The target is a DUF5655 domain-containing protein from Bacteroidota.

Target sequence: MNDFLQGKPQPAIELFNHLVTSFDEIGPVSLHPAKTMIGIAAAKKFAYVIQFGKNFIDLVIPFKQRYDDNLCFHKIKPVPGSDDFNHHVRIYSKDDINEEVRGFLKIAYDNNA

Starting minibinder sequence: MSKEEFLKKLEEAAKKGDKEKVEELIKEAKKEGFTEDLKDLKDEGEILASKNPEEAEKIKLIYIAIEKELQ

All structures and binding outcomes described here are predicted by computation, and none has been measured.

## Round 1: Glu46

Mutating binder glutamate 46 to phenylalanine is expected to weaken the complex. Glu46, on helix 3, hydrogen-bonds to target Thr36 and rests against Thr36 and Met37. The phenyl ring keeps only the Met37 contact, which apparently cannot make up for a lost polar link. The starting design remains the incumbent.

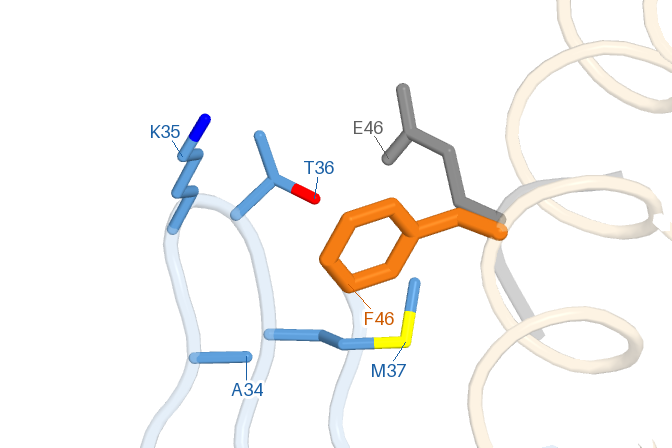
Binder glutamate 46 (gray) to phenylalanine (orange), with target Ala34, Lys35, Thr36 and Met37 in blue. Dashes in these pictures mark polar contacts in a single prediction; the description keeps to bonds found in a majority of the models.

## Round 2: Asp37

Changing binder aspartate 37 to glutamine should make binding much weaker. Asp37, on helix 3, forms a salt bridge with target Lys77 that a neutral amide cannot reproduce. The lost charge may be responsible, but the mutant's placement is too uncertain to read its contacts. Asp37 stays.

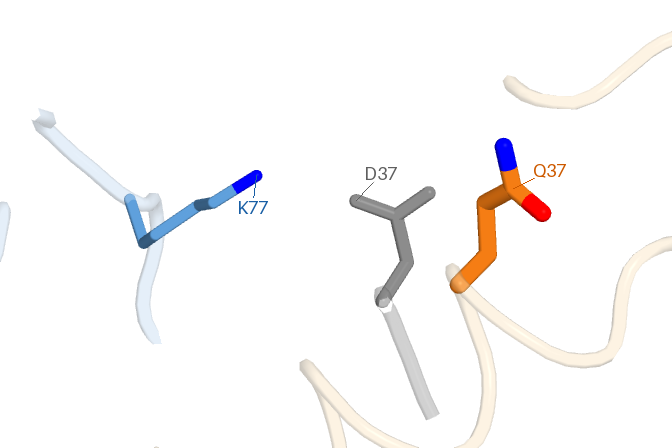
Aspartate 37 to glutamine, with target Lys77.

## Round 3: Asp43

With aspartate 43 mutated to isoleucine, the binder plausibly binds better, as modelled. Both side chains lie against target Ile50 from helix 3, so the partner is unchanged. The likely gain is chemical: a hydrocarbon suits this nonpolar neighbour better than a carboxylate, which is costly to shield from water. The Ile43 design becomes the incumbent.

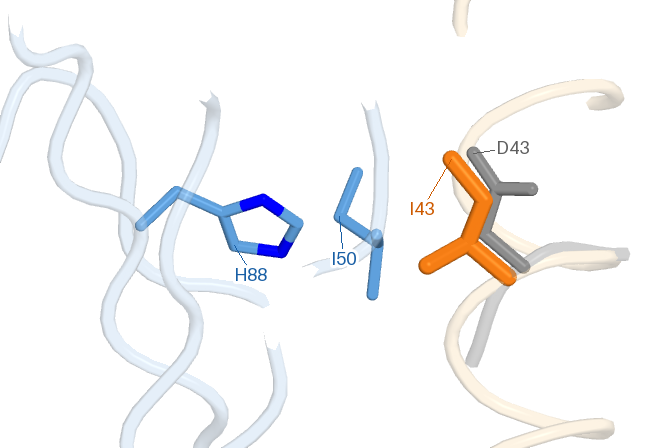
Aspartate 43 to isoleucine, with target Ile50 and His88.

## Round 4: Glu11

Glutamate 11 to arginine is predicted to leave the binder holding the target far less tightly. Glu11, on helix 1, sits against target Pro80 and hydrogen-bonds to the Gly81 backbone, whereas arginine only grazes Gly81. Binder Asp37, Glu44 and Glu46 also lose their respective links to target Lys77, Val79 and Thr36. A long, positive side chain seems a poor substitute for a hydrogen-bond acceptor here, and the mutation is dropped.

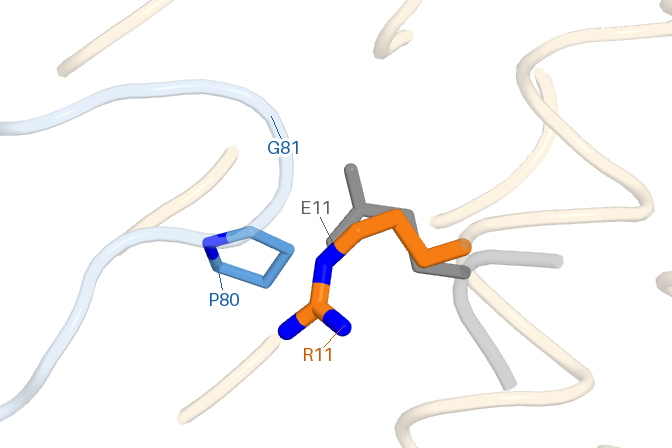
Glutamate 11 to arginine, with target Pro80 and Gly81.

## Round 5: Glu44

Mutating binder glutamate 44 to isoleucine is expected to weaken the complex. Glu44, on helix 3, touches target Lys77, Val79 and Asn86 and hydrogen-bonds to Asn86 and His88. Isoleucine meets target Val79 and Pro80, and the binder shifts. Its Lys42 and Glu46 gain hydrogen bonds to target Thr36, while its Glu11 loses target Pro80 and Gly81 and its Asp37 loses target Lys77. The branched side chain may not fit the original arrangement. The incumbent stands.

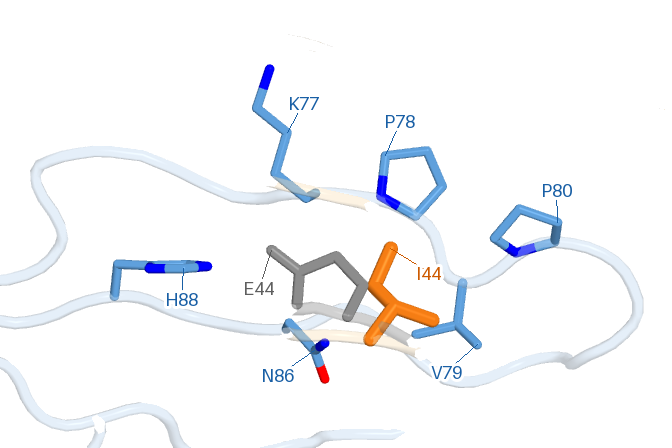
Glutamate 44 to isoleucine, with target Lys77, Val79, Pro80, Asn86 and His88.

## Round 6: Leu48

Changing binder leucine 48 to methionine should make binding much weaker. Leu48, on helix 3, contacts target Val79 and Gly81, while methionine reaches only Val79. Binder Glu11 and Ile43 also lose their packing against target Pro80 and Ile50, and the salt bridge from binder Asp37 disappears. Since both side chains are hydrophobic, shape is the likelier explanation. Leu48 is retained.

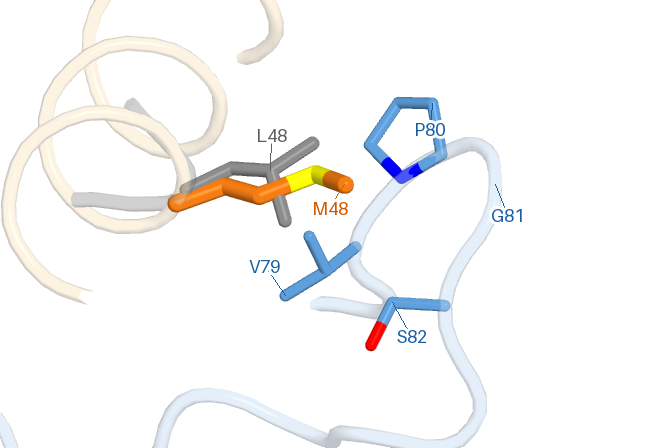
Leucine 48 to methionine, with target Val79, Pro80, Gly81 and Ser82.

## Round 7: Leu48

With leucine 48 mutated to valine, the modelled binder plausibly binds worse. Valine keeps target Val79 but trades Gly81 for Asp84. Binder Lys51, Asn52 and Glu55 gain polar links to target Asn112, Asp84 and Lys64, respectively. These apparently do not offset the losses: binder Glu11 gives up its hydrogen bond, and binder Asp37 and Asp40 lose contacts with target Lys77. The mutation is discarded.

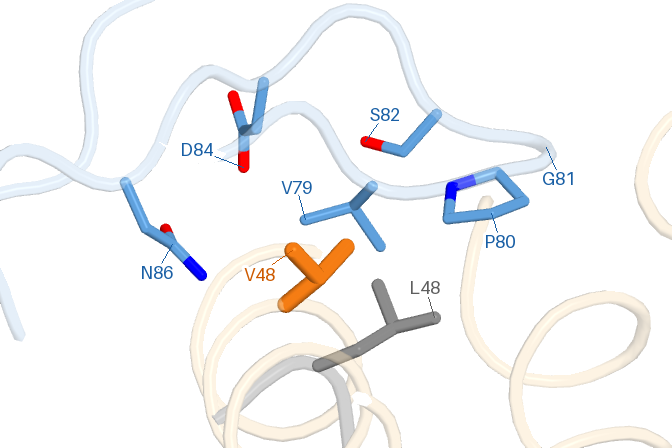
Leucine 48 to valine, with target Val79, Gly81 and Asp84.

## Round 8: Glu11

Glutamate 11 to aspartate is predicted to leave the binder holding on about as tightly. The shorter acid keeps both the contact with target Pro80 and the hydrogen bond to the Gly81 backbone. Binder Leu10 now meets target Pro80, and binder Lys15 touches target Gly81 and pairs with Asp83. Meanwhile, binder Asp37 and Asp40 lose salt bridges to target Lys77 and Lys75, respectively. Gains and losses seem to cancel, and the incumbent keeps Glu11.

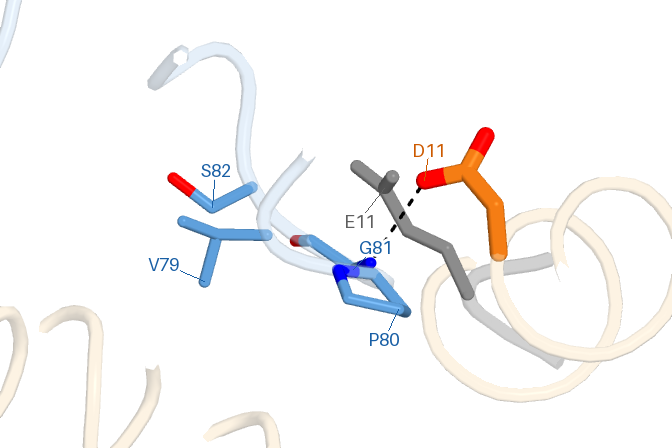
Glutamate 11 to aspartate, with the old binder laid onto the new pose beside target Val79, Pro80, Gly81 and Ser82.

## Round 9: Leu7

Mutating binder leucine 7 to lysine is expected to weaken the complex greatly. Leu7, on helix 1, makes a nonpolar contact with target Pro78. Lysine instead brings a positive charge near target Lys77, making repulsion a likely cause. Binder Glu11 also loses target Pro80, and binder Glu44 loses its contact with target Lys77 and its hydrogen bond to Asn86. Leu7 stays.

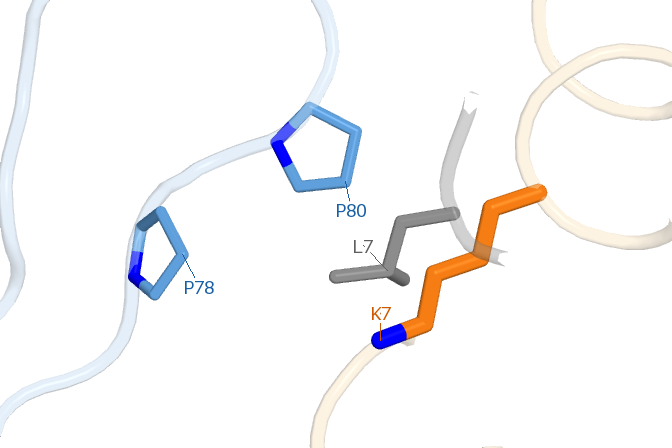
Leucine 7 to lysine, with target Pro78 and Pro80.

## Round 10: Glu46

Changing binder glutamate 46 to tyrosine should make binding much weaker. Like phenylalanine, tyrosine leans on target Met37 and forfeits the hydrogen bond to Thr36, despite its hydroxyl. Binder Leu48 also moves from target Gly81 to Ser82, and binder Glu44 loses target Val79. Both aromatic results suggest that the Thr36 bond is worth keeping. The incumbent is unchanged.

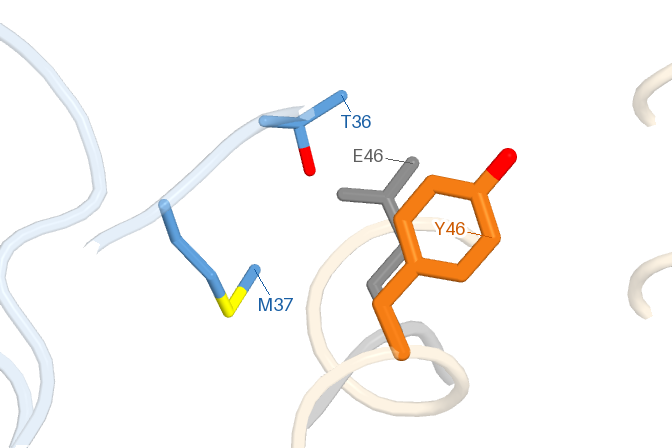
Glutamate 46 to tyrosine, with target Thr36 and Met37.

## Round 11: Glu44

With glutamate 44 mutated to alanine, the binder plausibly binds better, as modelled. Alanine touches only target Val79, giving up the Lys77 contact and the hydrogen bonds to Asn86 and His88. Binder Glu46 gains target Met37, while binder Leu48 and Lys51 lose target Val79 and Pro62. The contacts alone do not explain the improvement. Burying glutamate may cost more than its bonds repay, and alanine is small and favors a helix, unlike the branched isoleucine tried earlier. Ala44 joins Ile43 in the new incumbent.

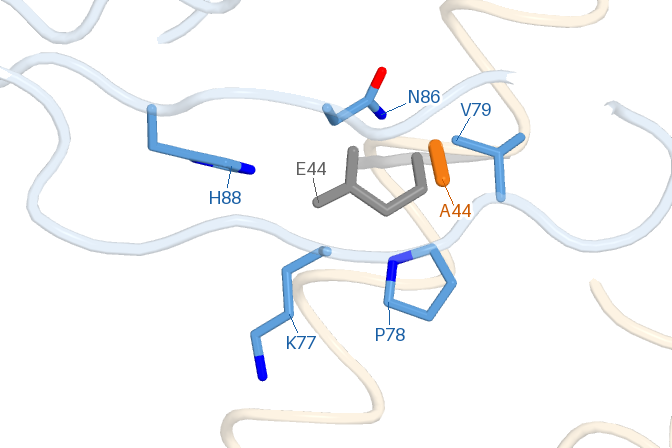
Glutamate 44 to alanine, with target Lys77, Val79, Asn86 and His88.

## Round 12: Leu41

Leucine 41 to histidine is predicted to leave the binder far more loosely bound. Either side chain reaches target Pro80 from helix 3, and binder Leu7 even gains a contact with that proline, so lost contacts are no explanation. The polar imidazole may simply match the nonpolar proline ring less well. Leu41 is retained.

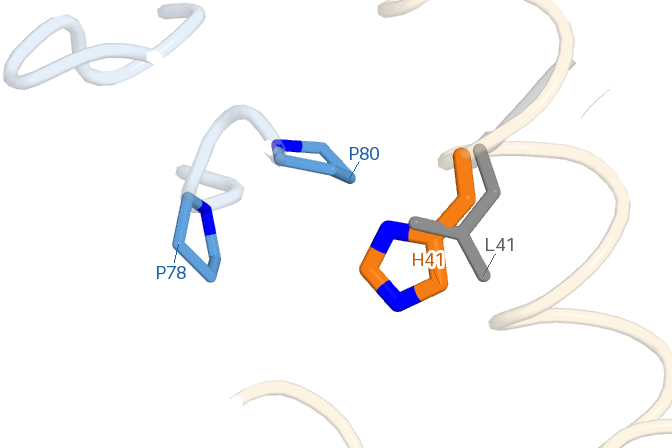
Leucine 41 to histidine, with target Pro78 and Pro80.

## Round 13: Leu41

Mutating binder leucine 41 to valine is expected to weaken the complex greatly. The shorter side chain hardly reaches target Pro80. Binder Glu11 and Ile59 lose that proline too, and binder Asp40 no longer lies against target Lys75, although new contacts appear at target Gly81 and Ser82. Taken with histidine, this suggests that position 41 needs both reach and nonpolar character. The incumbent stands.

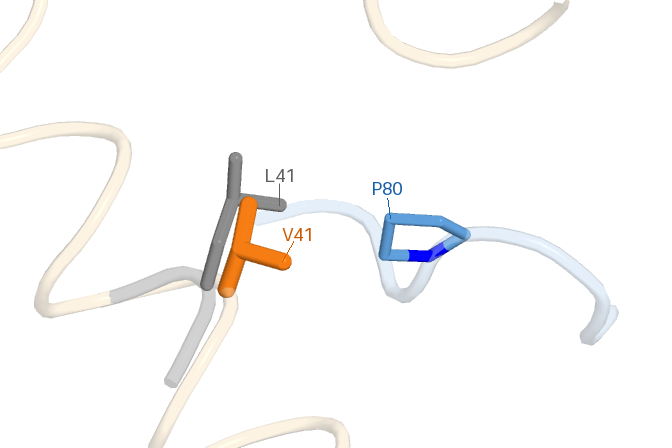
Leucine 41 to valine, with target Pro80.

## Round 14: Glu11

Changing glutamate 11 to aspartate, now in the binder carrying Ala44, should make binding weaker. Aspartate again preserves the links to target Pro80 and Gly81. Binder Glu55 gains a hydrogen bond to target Ser82, but binder Asp40 and Ile59 lose their packing against target Lys75 and Pro80. The compensating contacts of round 8 do not appear, which may be why a mutation that is neutral in one background is costly in another. Glu11 stays.

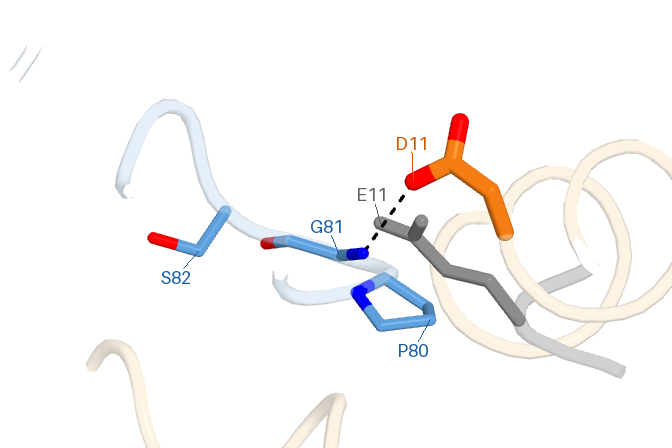
Glutamate 11 to aspartate, with target Pro80, Gly81 and Ser82.

## Round 15: Lys51

With lysine 51 mutated to arginine, the modelled binder plausibly binds better. Lys51, on helix 3, rests against target Tyr48 and forms a salt bridge with Asp84. Arginine keeps both, adding a contact with target Pro62 and a hydrogen bond to the Lys45 backbone. Binder Ser50 switches its hydrogen bond from target Lys45 to Tyr48 and settles against that tyrosine. The broad guanidinium group probably helps by serving several partners at once. Arg51 is carried into the new incumbent.

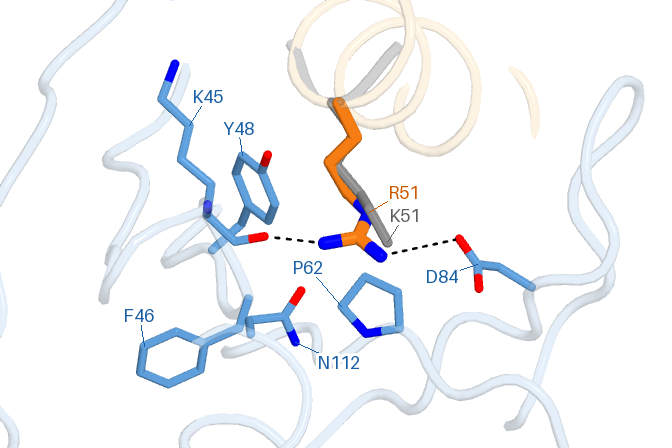
Lysine 51 to arginine, with target Lys45, Tyr48, Pro62 and Asp84.

## Round 16: Ala44

Alanine 44 to threonine is predicted to leave the binder holding the target far less tightly. Both residues touch target Val79, but binder Leu48 now contacts target Val79 in place of Gly81. Threonine, like isoleucine, branches close to the backbone, which may crowd this spot or strain the helix. The incumbent keeps Ala44.

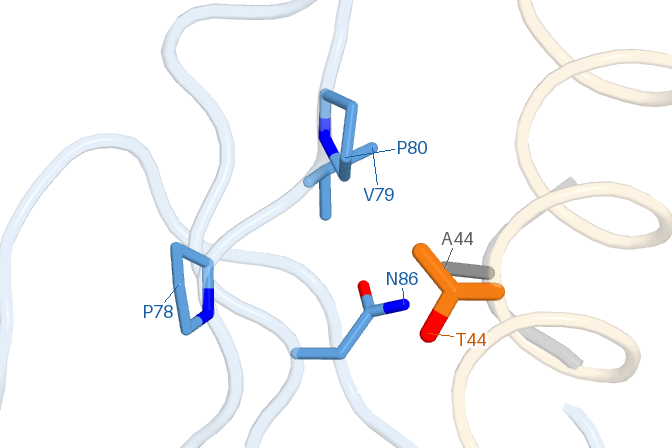
Alanine 44 to threonine, with target Pro78, Val79, Pro80 and Asn86.

## Round 17: Ile59

Mutating binder isoleucine 59 to phenylalanine is expected to weaken the complex. Ile59, on helix 4, touches target Pro80, and phenylalanine reaches Val79 as well. Binder Glu11 gains packing against target Gly81 as binder Leu48 loses it, and binder Ser50 regains its bond to target Lys45. The added contacts bring no net benefit, perhaps because the ring disturbs the fit around the target loop. The mutation is dropped.

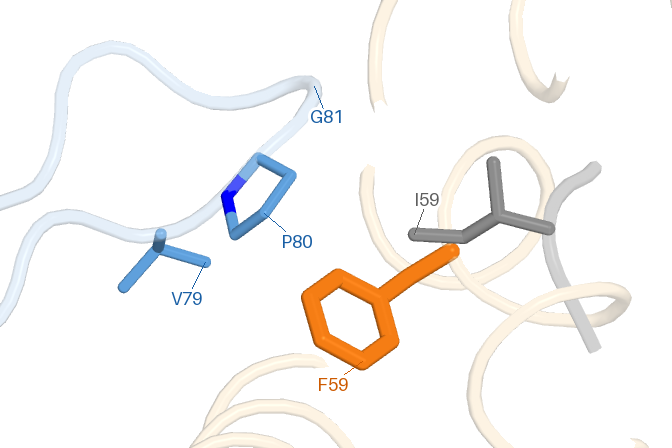
Isoleucine 59 to phenylalanine, with target Val79, Pro80 and Gly81.

## Round 18: Ser50

Changing binder serine 50 to arginine should make binding weaker. Ser50, on helix 3, both touches and hydrogen-bonds to target Tyr48. Arginine lies against target Tyr48 and Met37 but lacks the hydrogen bond, suggesting that a compact hydroxyl suits this place better than a long, charged chain. Ser50 stays.

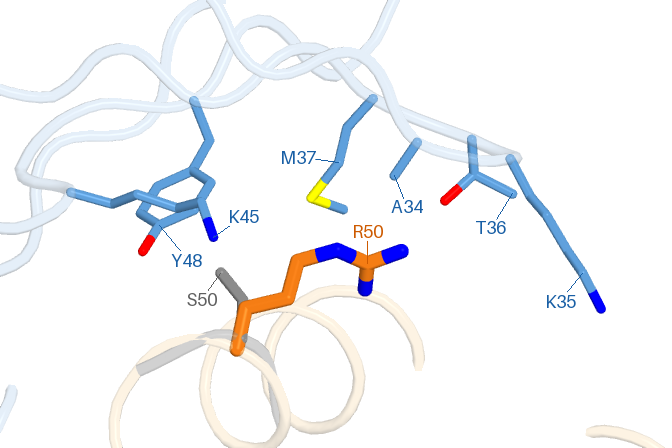
Serine 50 to arginine, with target Thr36, Met37, Lys45 and Tyr48.

## The resulting design

The best design carries three mutations on helix 3: aspartate 43 to isoleucine, glutamate 44 to alanine and lysine 51 to arginine. It is predicted to bind far better than the start, and its interface is modelled with confidence.

Final sequence: MSKEEFLKKLEEAAKKGDKEKVEELIKEAKKEGFTEDLKDLKIAGEILASRNPEEAEKIKLIYIAIEKELQ

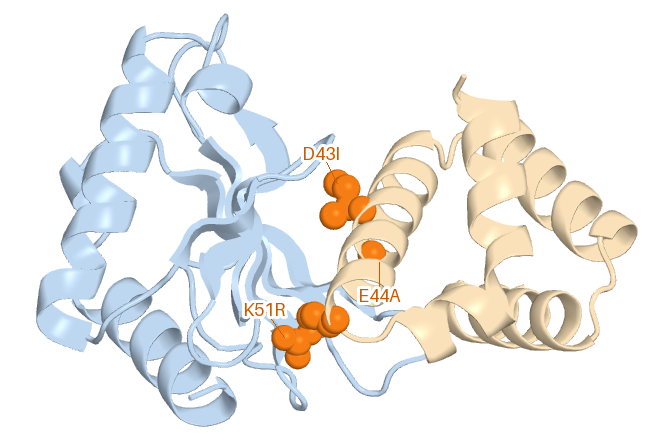
The whole final complex, with the target in pale blue, the binder in pale orange and the side chains that differ from the start as orange spheres.

## What this target wants

The predictions favor a close, mostly aliphatic fit around target Pro78 to Gly81. Binder Leu7 meets target Pro78, binder Leu41 and Ile59 meet target Pro80, and binder Leu48 meets target Gly81. An acid at binder position 11, preferably glutamate, bonds to the backbone of that glycine. At binder position 44, facing target Val79, small alanine fares best of the residues tried.

Along helix 3, the predictions prefer hydrophobic Ile43 against target Ile50. Binder Ile47 covers target Met37, Tyr48 and Val60, though no mutation tests its importance. The favored polar pairings are binder Glu46 with target Thr36, binder Ser50 with target Tyr48, and binder Arg51 with target Asp84 and the Lys45 backbone. Binder Asp37 and the untested Asp40 supply negative charge to target Lys77, with Asp40 also reaching target Lys75.

On the binder, the predictions argue against positive charge at positions 7, 11 and 50, a neutral amide at 37, aromatic rings at 46 and 59, branching near the backbone at 44, and histidine at 41. Even the conservative replacements tried for Leu41 and Leu48 lower predicted binding, so shape appears to matter there as well as hydrophobicity.